# Mutations in a minibinder against a ThuA-like domain-containing protein

Target, a ThuA-like domain-containing protein: MSGVVLFSGGGDYVDPWHPFVETSAVVADILRDEGFSVDTVLTVDELAERSRGADLLVVNAGGGPQAHPRDADLRAAVDGHTGGLLALHVAATLLPEGDSWEARLGGRWVRGHSMHPERGPIRLVRAEGTSAAELPAVIDTVDEAYSWLRVTGETRVLYRQEYGGEAHPVAWVRDGAAGRSAYSALGHDVEAYDSPAVRALVGRLARWASEPL

Starting binder: MNMRKLTHEEIIELLKELVEEYKDSNSEDIKKIVKFVEYVLEKYGDDEEMIKFLMADLFFEIAEGYEFGDLKLTEEEYEIIMYKLEKIKEQYLQ

Folding the sequences together gives this model.
Amino acid sequence: MSGVVLFSGGGDYVDPWHPFVETSAVVADILRDEGFSVDTVLTVDELAERSRGADLLVVNAGGGPQAHPRDADLRAAVDGHTGGLLALHVAATLLPEGDSWEARLGGRWVRGHSMHPERGPIRLVRAEGTSAAELPAVIDTVDEAYSWLRVTGETRVLYRQEYGGEAHPVAWVRDGAAGRSAYSALGHDVEAYDSPAVRALVGRLARWASEPL
Amino acid sequence: MNMRKLTHEEIIELLKELVEEYKDSNSEDIKKIVKFVEYVLEKYGDDEEMIKFLMADLFFEIAEGYEFGDLKLTEEEYEIIMYKLEKIKEQYLQ
């Protein structure tokens, strides 16, 4: 039995821009369809308590320009989790102080450098060299085209999207020292998840990340 | 010169004034800001430190979004909202 803790930005890490309650409900449904038992938590205390034994931590929450009052505790909870990690969309902004989140995740949003155009139709193209058996060559949806994300050299990029004449990494996987990590830049609101291909990508990333190294 | 320190109750009233002023706006971005402030008042109304953090963070995000054109606020809307938020942000940052 594979247990997931889903950390949702509907609580301690609330922001004005993302409908975390709604997107977390969709993500939980995707995970349950993959056969996971899902425990959605809204606070860092719940996360710390419940994530220690979970097979997968899914993060659907983000940070702002300042270090959050709960960042030290959030970092400790994440560091204490030895299973897999799947981070979604704005989670690339979390824990801006230090390098541990970027190292765990395999990349990050760089404030002042990363950007996106207005939310709209976007196309993700599967990266060359990716094992393609179950991943579609193209994913179309309506979302924010995250651009100029920083990606570490040991991260394996699965999808890119074009903006400003460049192909930008927007989904990737990484084998870390503690466990597997995966990231998808998709998921601003529920419209992104109306695409069956987006739902399949998230499900596939969750299954991959939940497996032991 | 020392800035006057708002009491917790004064912070709450300032945020209620912001909501009241813009509750009927047709601007999508203003609607998001108002909805967020309403949520914070409802959920964190008794948590002075969390309110101050969230409003300071909102101040910086609006400043960035306005500067880069990501937020569609009129100059007047921007100035009024930021004036109110700045008072709270200054107390948070000390």

All structures and binding outcomes described here were computed, and none was measured in an assay.

## F36M and E61V

With F36M and E61V, the binder's predicted affinity fell sharply. In the starting design, F36 on helix 2 lay against target V14, D15 and P16, while E61 on helix 3 hydrogen-bonded to target W17 and touched P65. The variant could not be placed reliably. Losing either the flat ring or the hydrogen-bond acceptor may have been responsible.

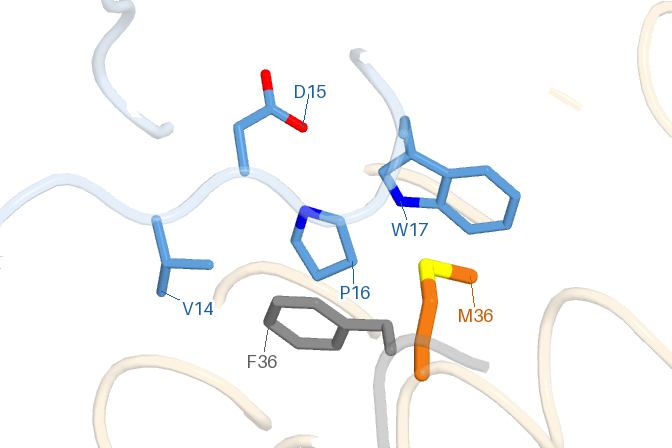
Binder mutation F36M near target V14, D15, P16 and W17, with the old side chain gray, the new one orange and target residues blue. Each close-up shows one of several predicted models, with close polar atoms joined by dashes; the discussion ignores those that don't recur across predictions.

## L54H and D57N

With L54H and D57N on helix 3, the target was engaged better in the model than by the starting design. L54 had packed against target V14, whereas histidine only grazed D12, V14 and H68. N57 preserved the aspartate's contact with target P65 and its hydrogen bond to the Q66 backbone, though not the bond to that side chain. A neutral amide may be cheaper to bury than a carboxylate, but neither mutation was tested alone. This variant became the parent sequence.

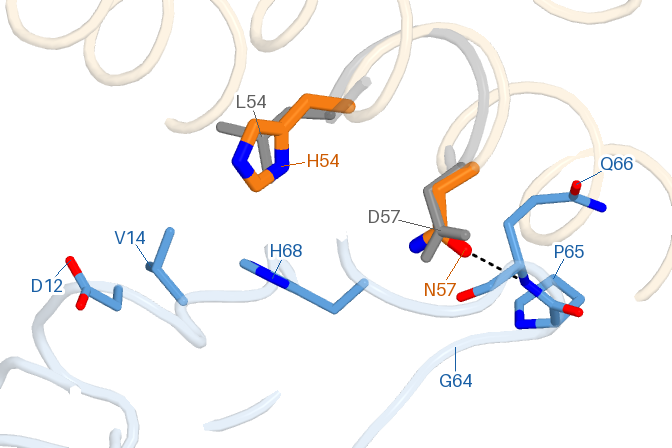
Binder mutations L54H and D57N near target D12, V14, P65, Q66 and H68.

## M50D and E64R

The M50D and E64R variant was predicted to associate far less readily than the parent sequence, and no dependable pose emerged. On helix 3, M50 had rested on target P69 and E64 had formed a salt bridge with target R111. Aspartate is a poor partner for a proline ring, and the new arginine would be expected to repel R111.

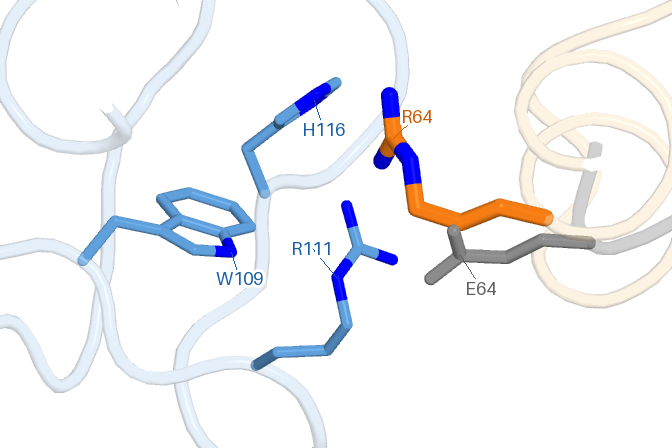
Binder mutation E64R near target W109, R111 and H116.

## Y44F and N57Q

With Y44F and N57Q, predicted affinity dropped steeply. Position 44 on helix 2 was marginal with either ring. Q57 retained the hydrogen bond to the target's Q66 backbone and extended its packing to G64, while binder E61 lost contact with target P65. These modest shifts did not explain so large a loss.

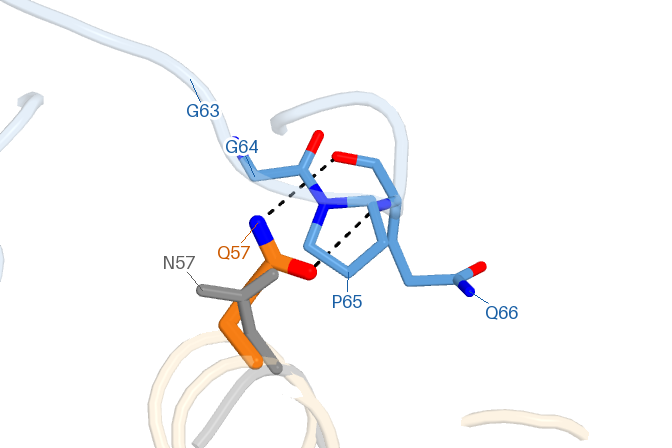
Binder mutation N57Q near target G63, G64, P65 and Q66.

## F53W and E61F

With F53W and E61F on helix 3, modelled engagement was much poorer than for the parent sequence. W53 still packed on target H68 and P69 and added hydrogen bonds to the backbone of Q66 and A67. However, F61 lay against target W17 without the glutamate's hydrogen bond, and binder N57 lost its hold on P65 and Q66. The bulkier rings apparently disrupted more than they contributed.

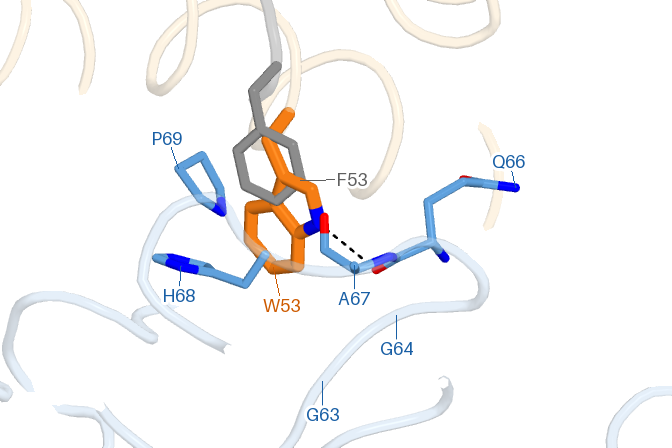
Binder mutation F53W near target Q66, A67, H68 and P69.

## K32P and E61D

The K32P and E61D variant was expected to associate less readily than the parent sequence. It adopted a different pose: position 32 moved from the fringe of target P16 and W17 to H113 and W148, and position 61 left W17 for R111. Proline lacks a backbone NH and may have distorted helix 2.

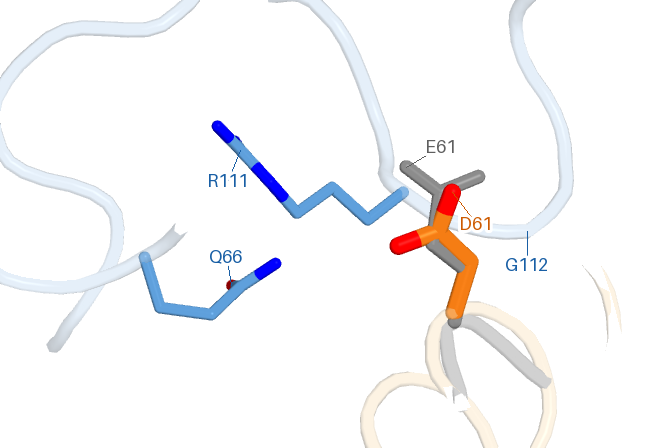
Binder mutation E61D near target Q66, R111 and G112, with the old binder laid onto the new pose.

## K32A and L71F

With K32A and L71F, computed affinity declined greatly. Position 32 still only brushed target P16 and W17, and the phenylalanine in the binder's loop packed on W17 as leucine had. Binder K72 even gained a salt bridge with target E118. The contacts offered no explanation for the decline.

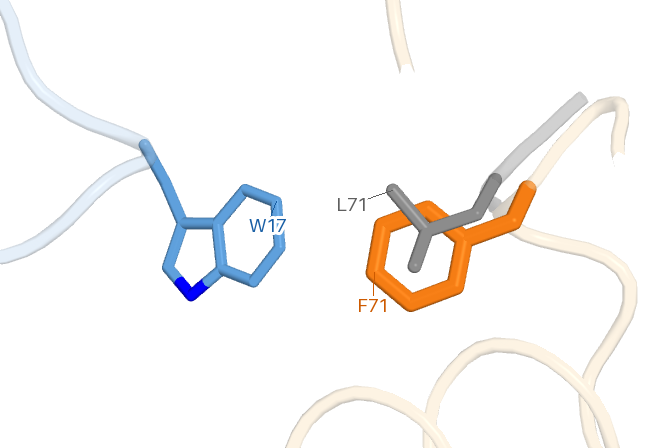
Binder mutation L71F beside target W17.

## E61D and L93P

With E61D and L93P, the target was predicted to be engaged about as well as by the parent sequence, which was retained. D61 kept the hydrogen bond to target W17 but no longer reached P65. Position 93 on helix 4 gave up only a faint contact with target Q66. The tolerance of aspartate here suggested that K32P had driven the earlier change of pose.

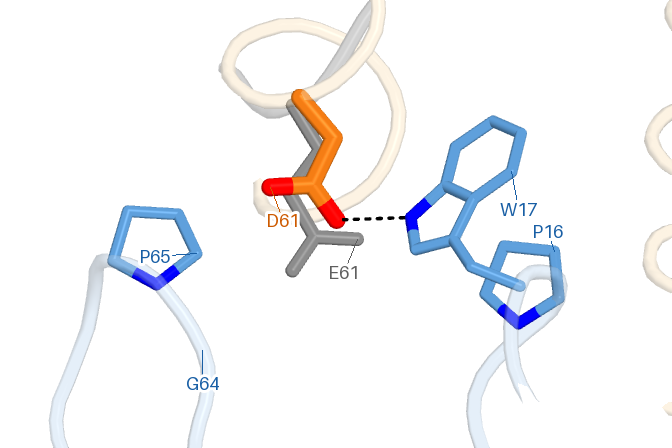
Binder mutation E61D near target P16, W17, G64 and P65.

## M50Q and E61R

The M50Q and E61R variant was modelled as associating much less readily than the parent sequence, with no trustworthy placement. Glutamine put a polar group where methionine had covered target P69. Arginine is long and cationic, and could not be expected to accept a hydrogen bond from target W17 as glutamate could.

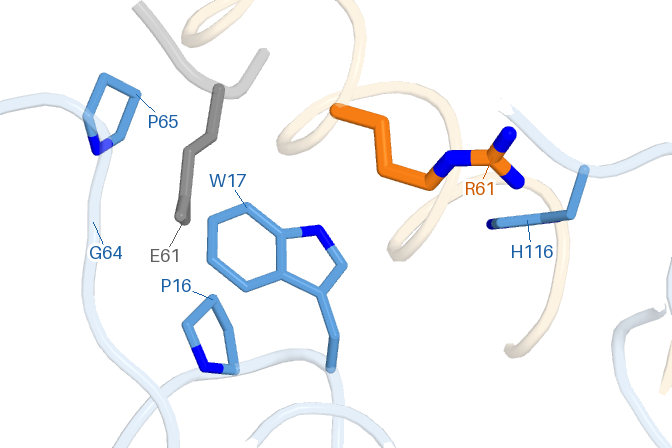
Binder mutation E61R near target P16, W17, P65 and H116.

## F53L and N57Y

With F53L and N57Y, predicted affinity fell heavily, and the pose was uncertain. Both positions had faced the target loop spanning P65 to P69. Leucine offered less surface than phenylalanine, while tyrosine may have been too large to preserve the asparagine's hydrogen bond to the Q66 backbone.

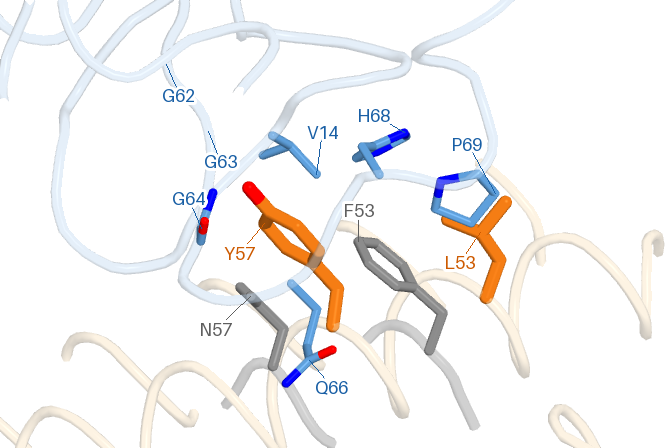
Binder mutations F53L and N57Y near target G64, Q66, H68 and P69.

## F53A and L58V

With F53A and L58V on helix 3, computed engagement was far weaker than for the parent sequence. Where phenylalanine had spanned target Q66, H68 and P69, alanine reached only P69. V58 packed on target P16 in place of W17. Both smaller side chains thus withdrew from aromatic partners, a plausible source of the loss.

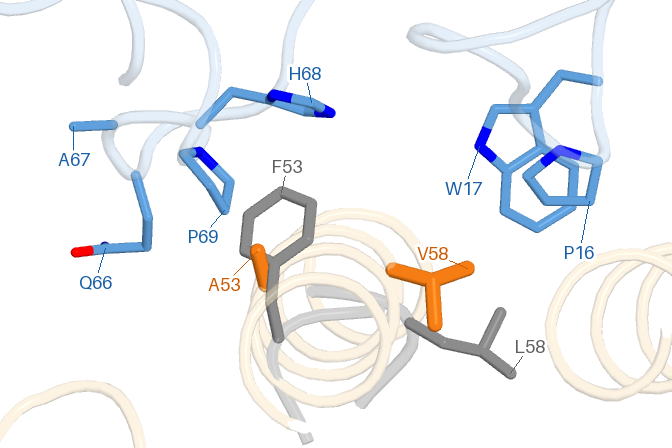
Binder mutations F53A and L58V near target P16, W17, Q66, H68 and P69.

## Y39F and M50Q

The Y39F and M50Q variant was predicted to associate far less readily than the parent sequence and could not be positioned with confidence. Y39 on helix 2 had packed on target V14, which phenylalanine should also be able to do. Suspicion therefore fell on position 50, where every polar replacement had accompanied an unreliable pose, although a role for the tyrosine hydroxyl was not excluded.

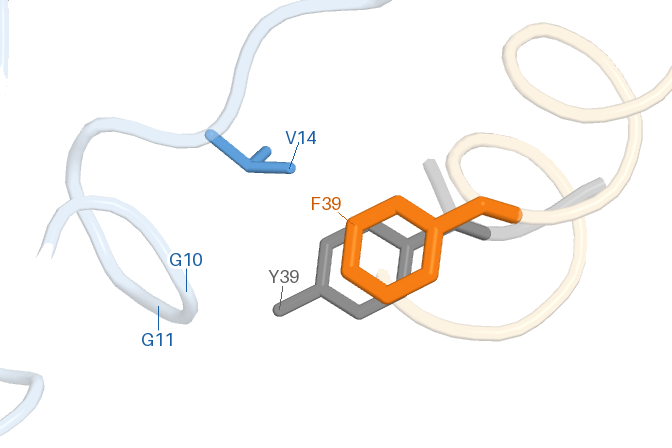
Binder mutation Y39F near target G10, G11 and V14.

## E61S and D70N

With E61S and D70N, predicted affinity rose. Serine maintained the hydrogen bond and packing with target W17, while giving up P65. In the binder's loop, D70 had made no lasting contact, whereas N70 hydrogen-bonded to target H116 and to the backbone of H116 and E118. Binder K72 also paired with E118, and K32 settled against W17.

Removing negative charge may have let the loop approach the acidic E118, and an amide can donate hydrogen bonds as well as accept them. The gain belonged to the pair, and this variant became the parent sequence.

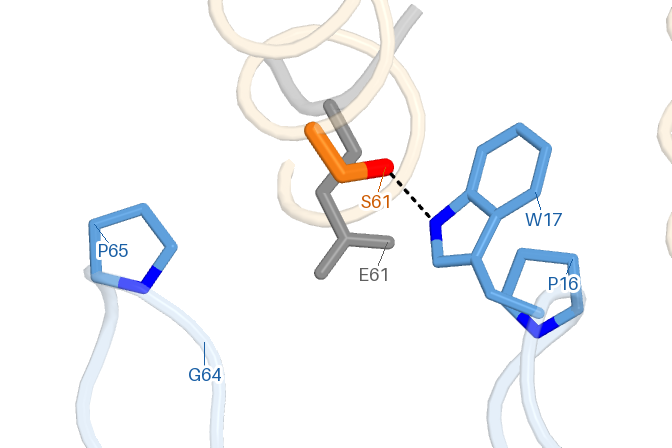
Binder mutation E61S near target P16, W17, G64 and P65.

## L71V and K84Y

With L71V and K84Y, the target was engaged in the model about as well as by the parent sequence, and neither mutation was kept. Valine packed on target W17 as leucine had, suggesting that a smaller aliphatic group sufficed. Position 84 on helix 4 made no persistent target contact before or after.

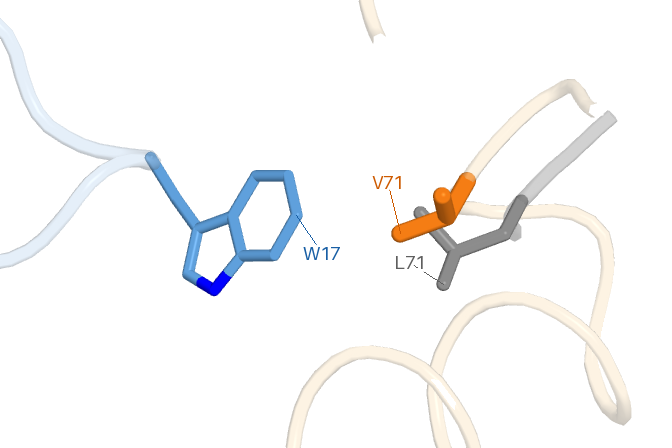
Binder mutation L71V beside target W17.

## F68E and N70H

The F68E and N70H variant was expected to associate about as readily as the parent sequence, which stayed in place. At the end of helix 3, glutamate gave up the phenylalanine's packing on target W109 and M115. H70 lost the hydrogen bond to target E118, but kept one to the H116 backbone and packed on H116 and P117. Either the lost contacts mattered little or the new packing offset them.

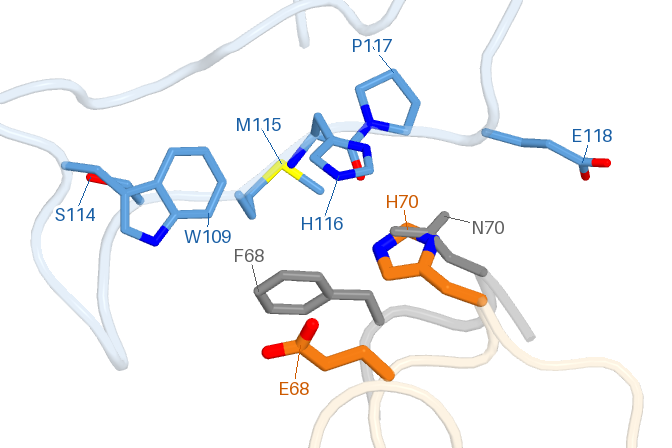
Binder mutations F68E and N70H near target W109, M115, H116, P117 and E118.

## K43L and E49L

With K43L and E49L, modelled affinity fell markedly. Position 43 on helix 2 only skimmed target G11, and position 49 on helix 3 made no stable contact with either side chain. Yet binder N70 lost its backbone partners at target H116 and E118, and K72 lost its salt bridge. The effect seemed indirect, perhaps because leucine was poorly suited to these formerly charged sites.

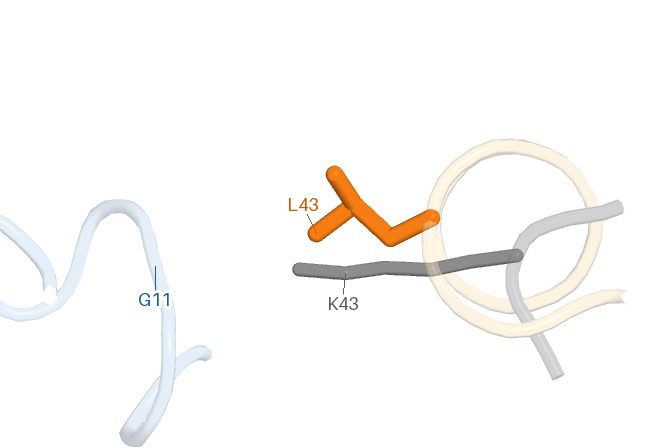
Binder mutation K43L beside target G11.

## F53Y and E64I

With F53Y and E64I, predicted engagement was much worse than for the parent sequence. Tyrosine preserved the ring's contacts and added target A67. Isoleucine packed on target P65 but could not replace the salt bridge with R111, and binder N70 lost its bond to the E118 backbone. The missing charge pair was a likely cause, though the added hydroxyl may also have been costly.

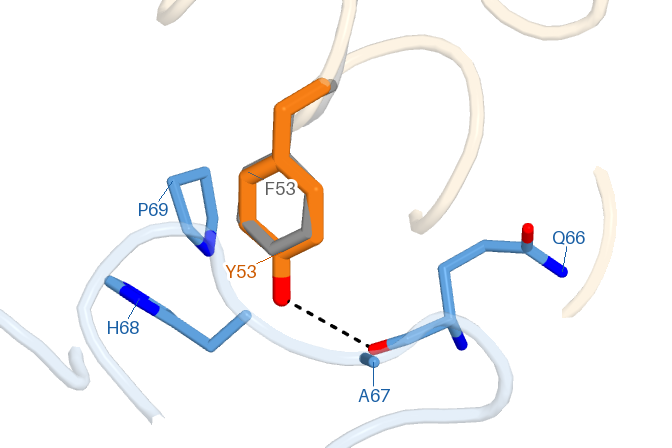
Binder mutation F53Y near target Q66, A67, H68 and P69.

## F36V and L71R

The F36V and L71R variant was computed to associate less readily than the parent sequence. Valine kept contact with target V14 and P16 but not D15, and arginine still lay against W17. Binder K43 gained a salt bridge with target D12, while S61 lost its packing on W17 and N70 its bonds to the target backbone. The smaller side chain at 36 or the charge at 71 may have shifted the binder.

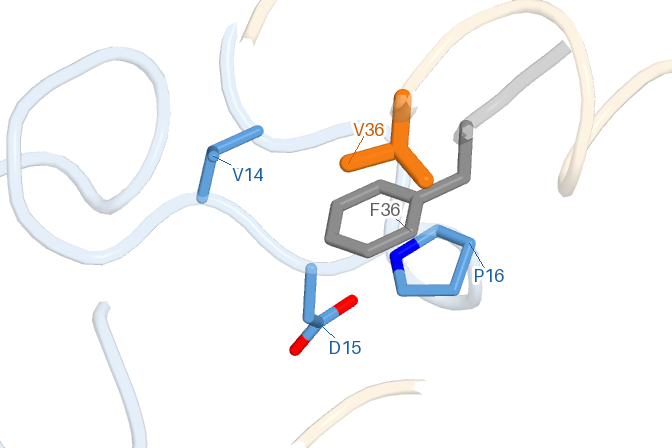
Binder mutation F36V near target V14, D15 and P16.

## The final design

The best design overall was the E61S and D70N variant, which also carried L54H and D57N. It was predicted to bind far better than the starting design, with a confidently modelled interface.

Final binder: MNMRKLTHEEIIELLKELVEEYKDSNSEDIKKIVKFVEYVLEKYGDDEEMIKFHMANLFFSIAEGYEFGNLKLTEEEYEIIMYKLEKIKEQYLQ

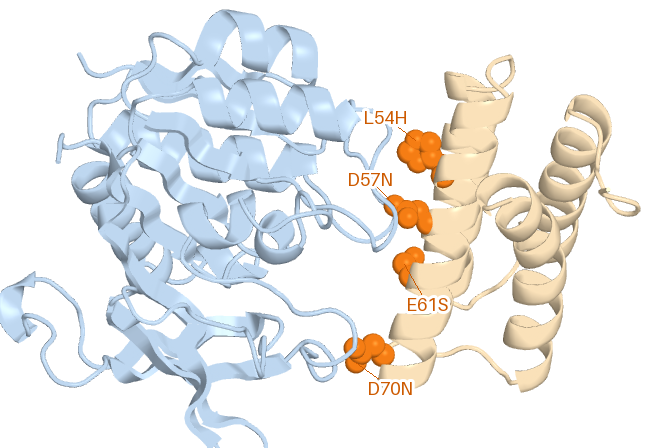
The final complex, with the target pale blue, the binder pale orange and side chains that differ from the start as orange spheres.

## What the predictions favored

Because mutations came in pairs, preferences at single positions remained inferences. The target presented a surface of loops, with W17 surrounded by binder K32, I33, S61, I62 and L71. The predictions favored a polar side chain at 61 able to hydrogen-bond to that tryptophan, and aliphatic leucine or valine at 71. Alongside, binder F36 and Y39 covered the target's V14 to P16 stretch.

The target's P65 to P69 loop was best served by nonpolar packing from M50, F53 and F60, with a compact amide at 57 bonding to the Q66 backbone. Target R111 appeared to need an acidic partner at 64. Near target H116 and E118, the predictions favored asparagine or histidine at 70, with K72 supplying a salt bridge.

They disfavored variants with polar residues at 50, any tested replacement of F53 or E64, larger side chains at 57, hydrophobic or cationic residues at 61, smaller residues at 36, proline at 32, or leucines at both 43 and 49. Added contacts were no guarantee of better predicted binding, particularly when existing hydrogen bonds or salt bridges were lost.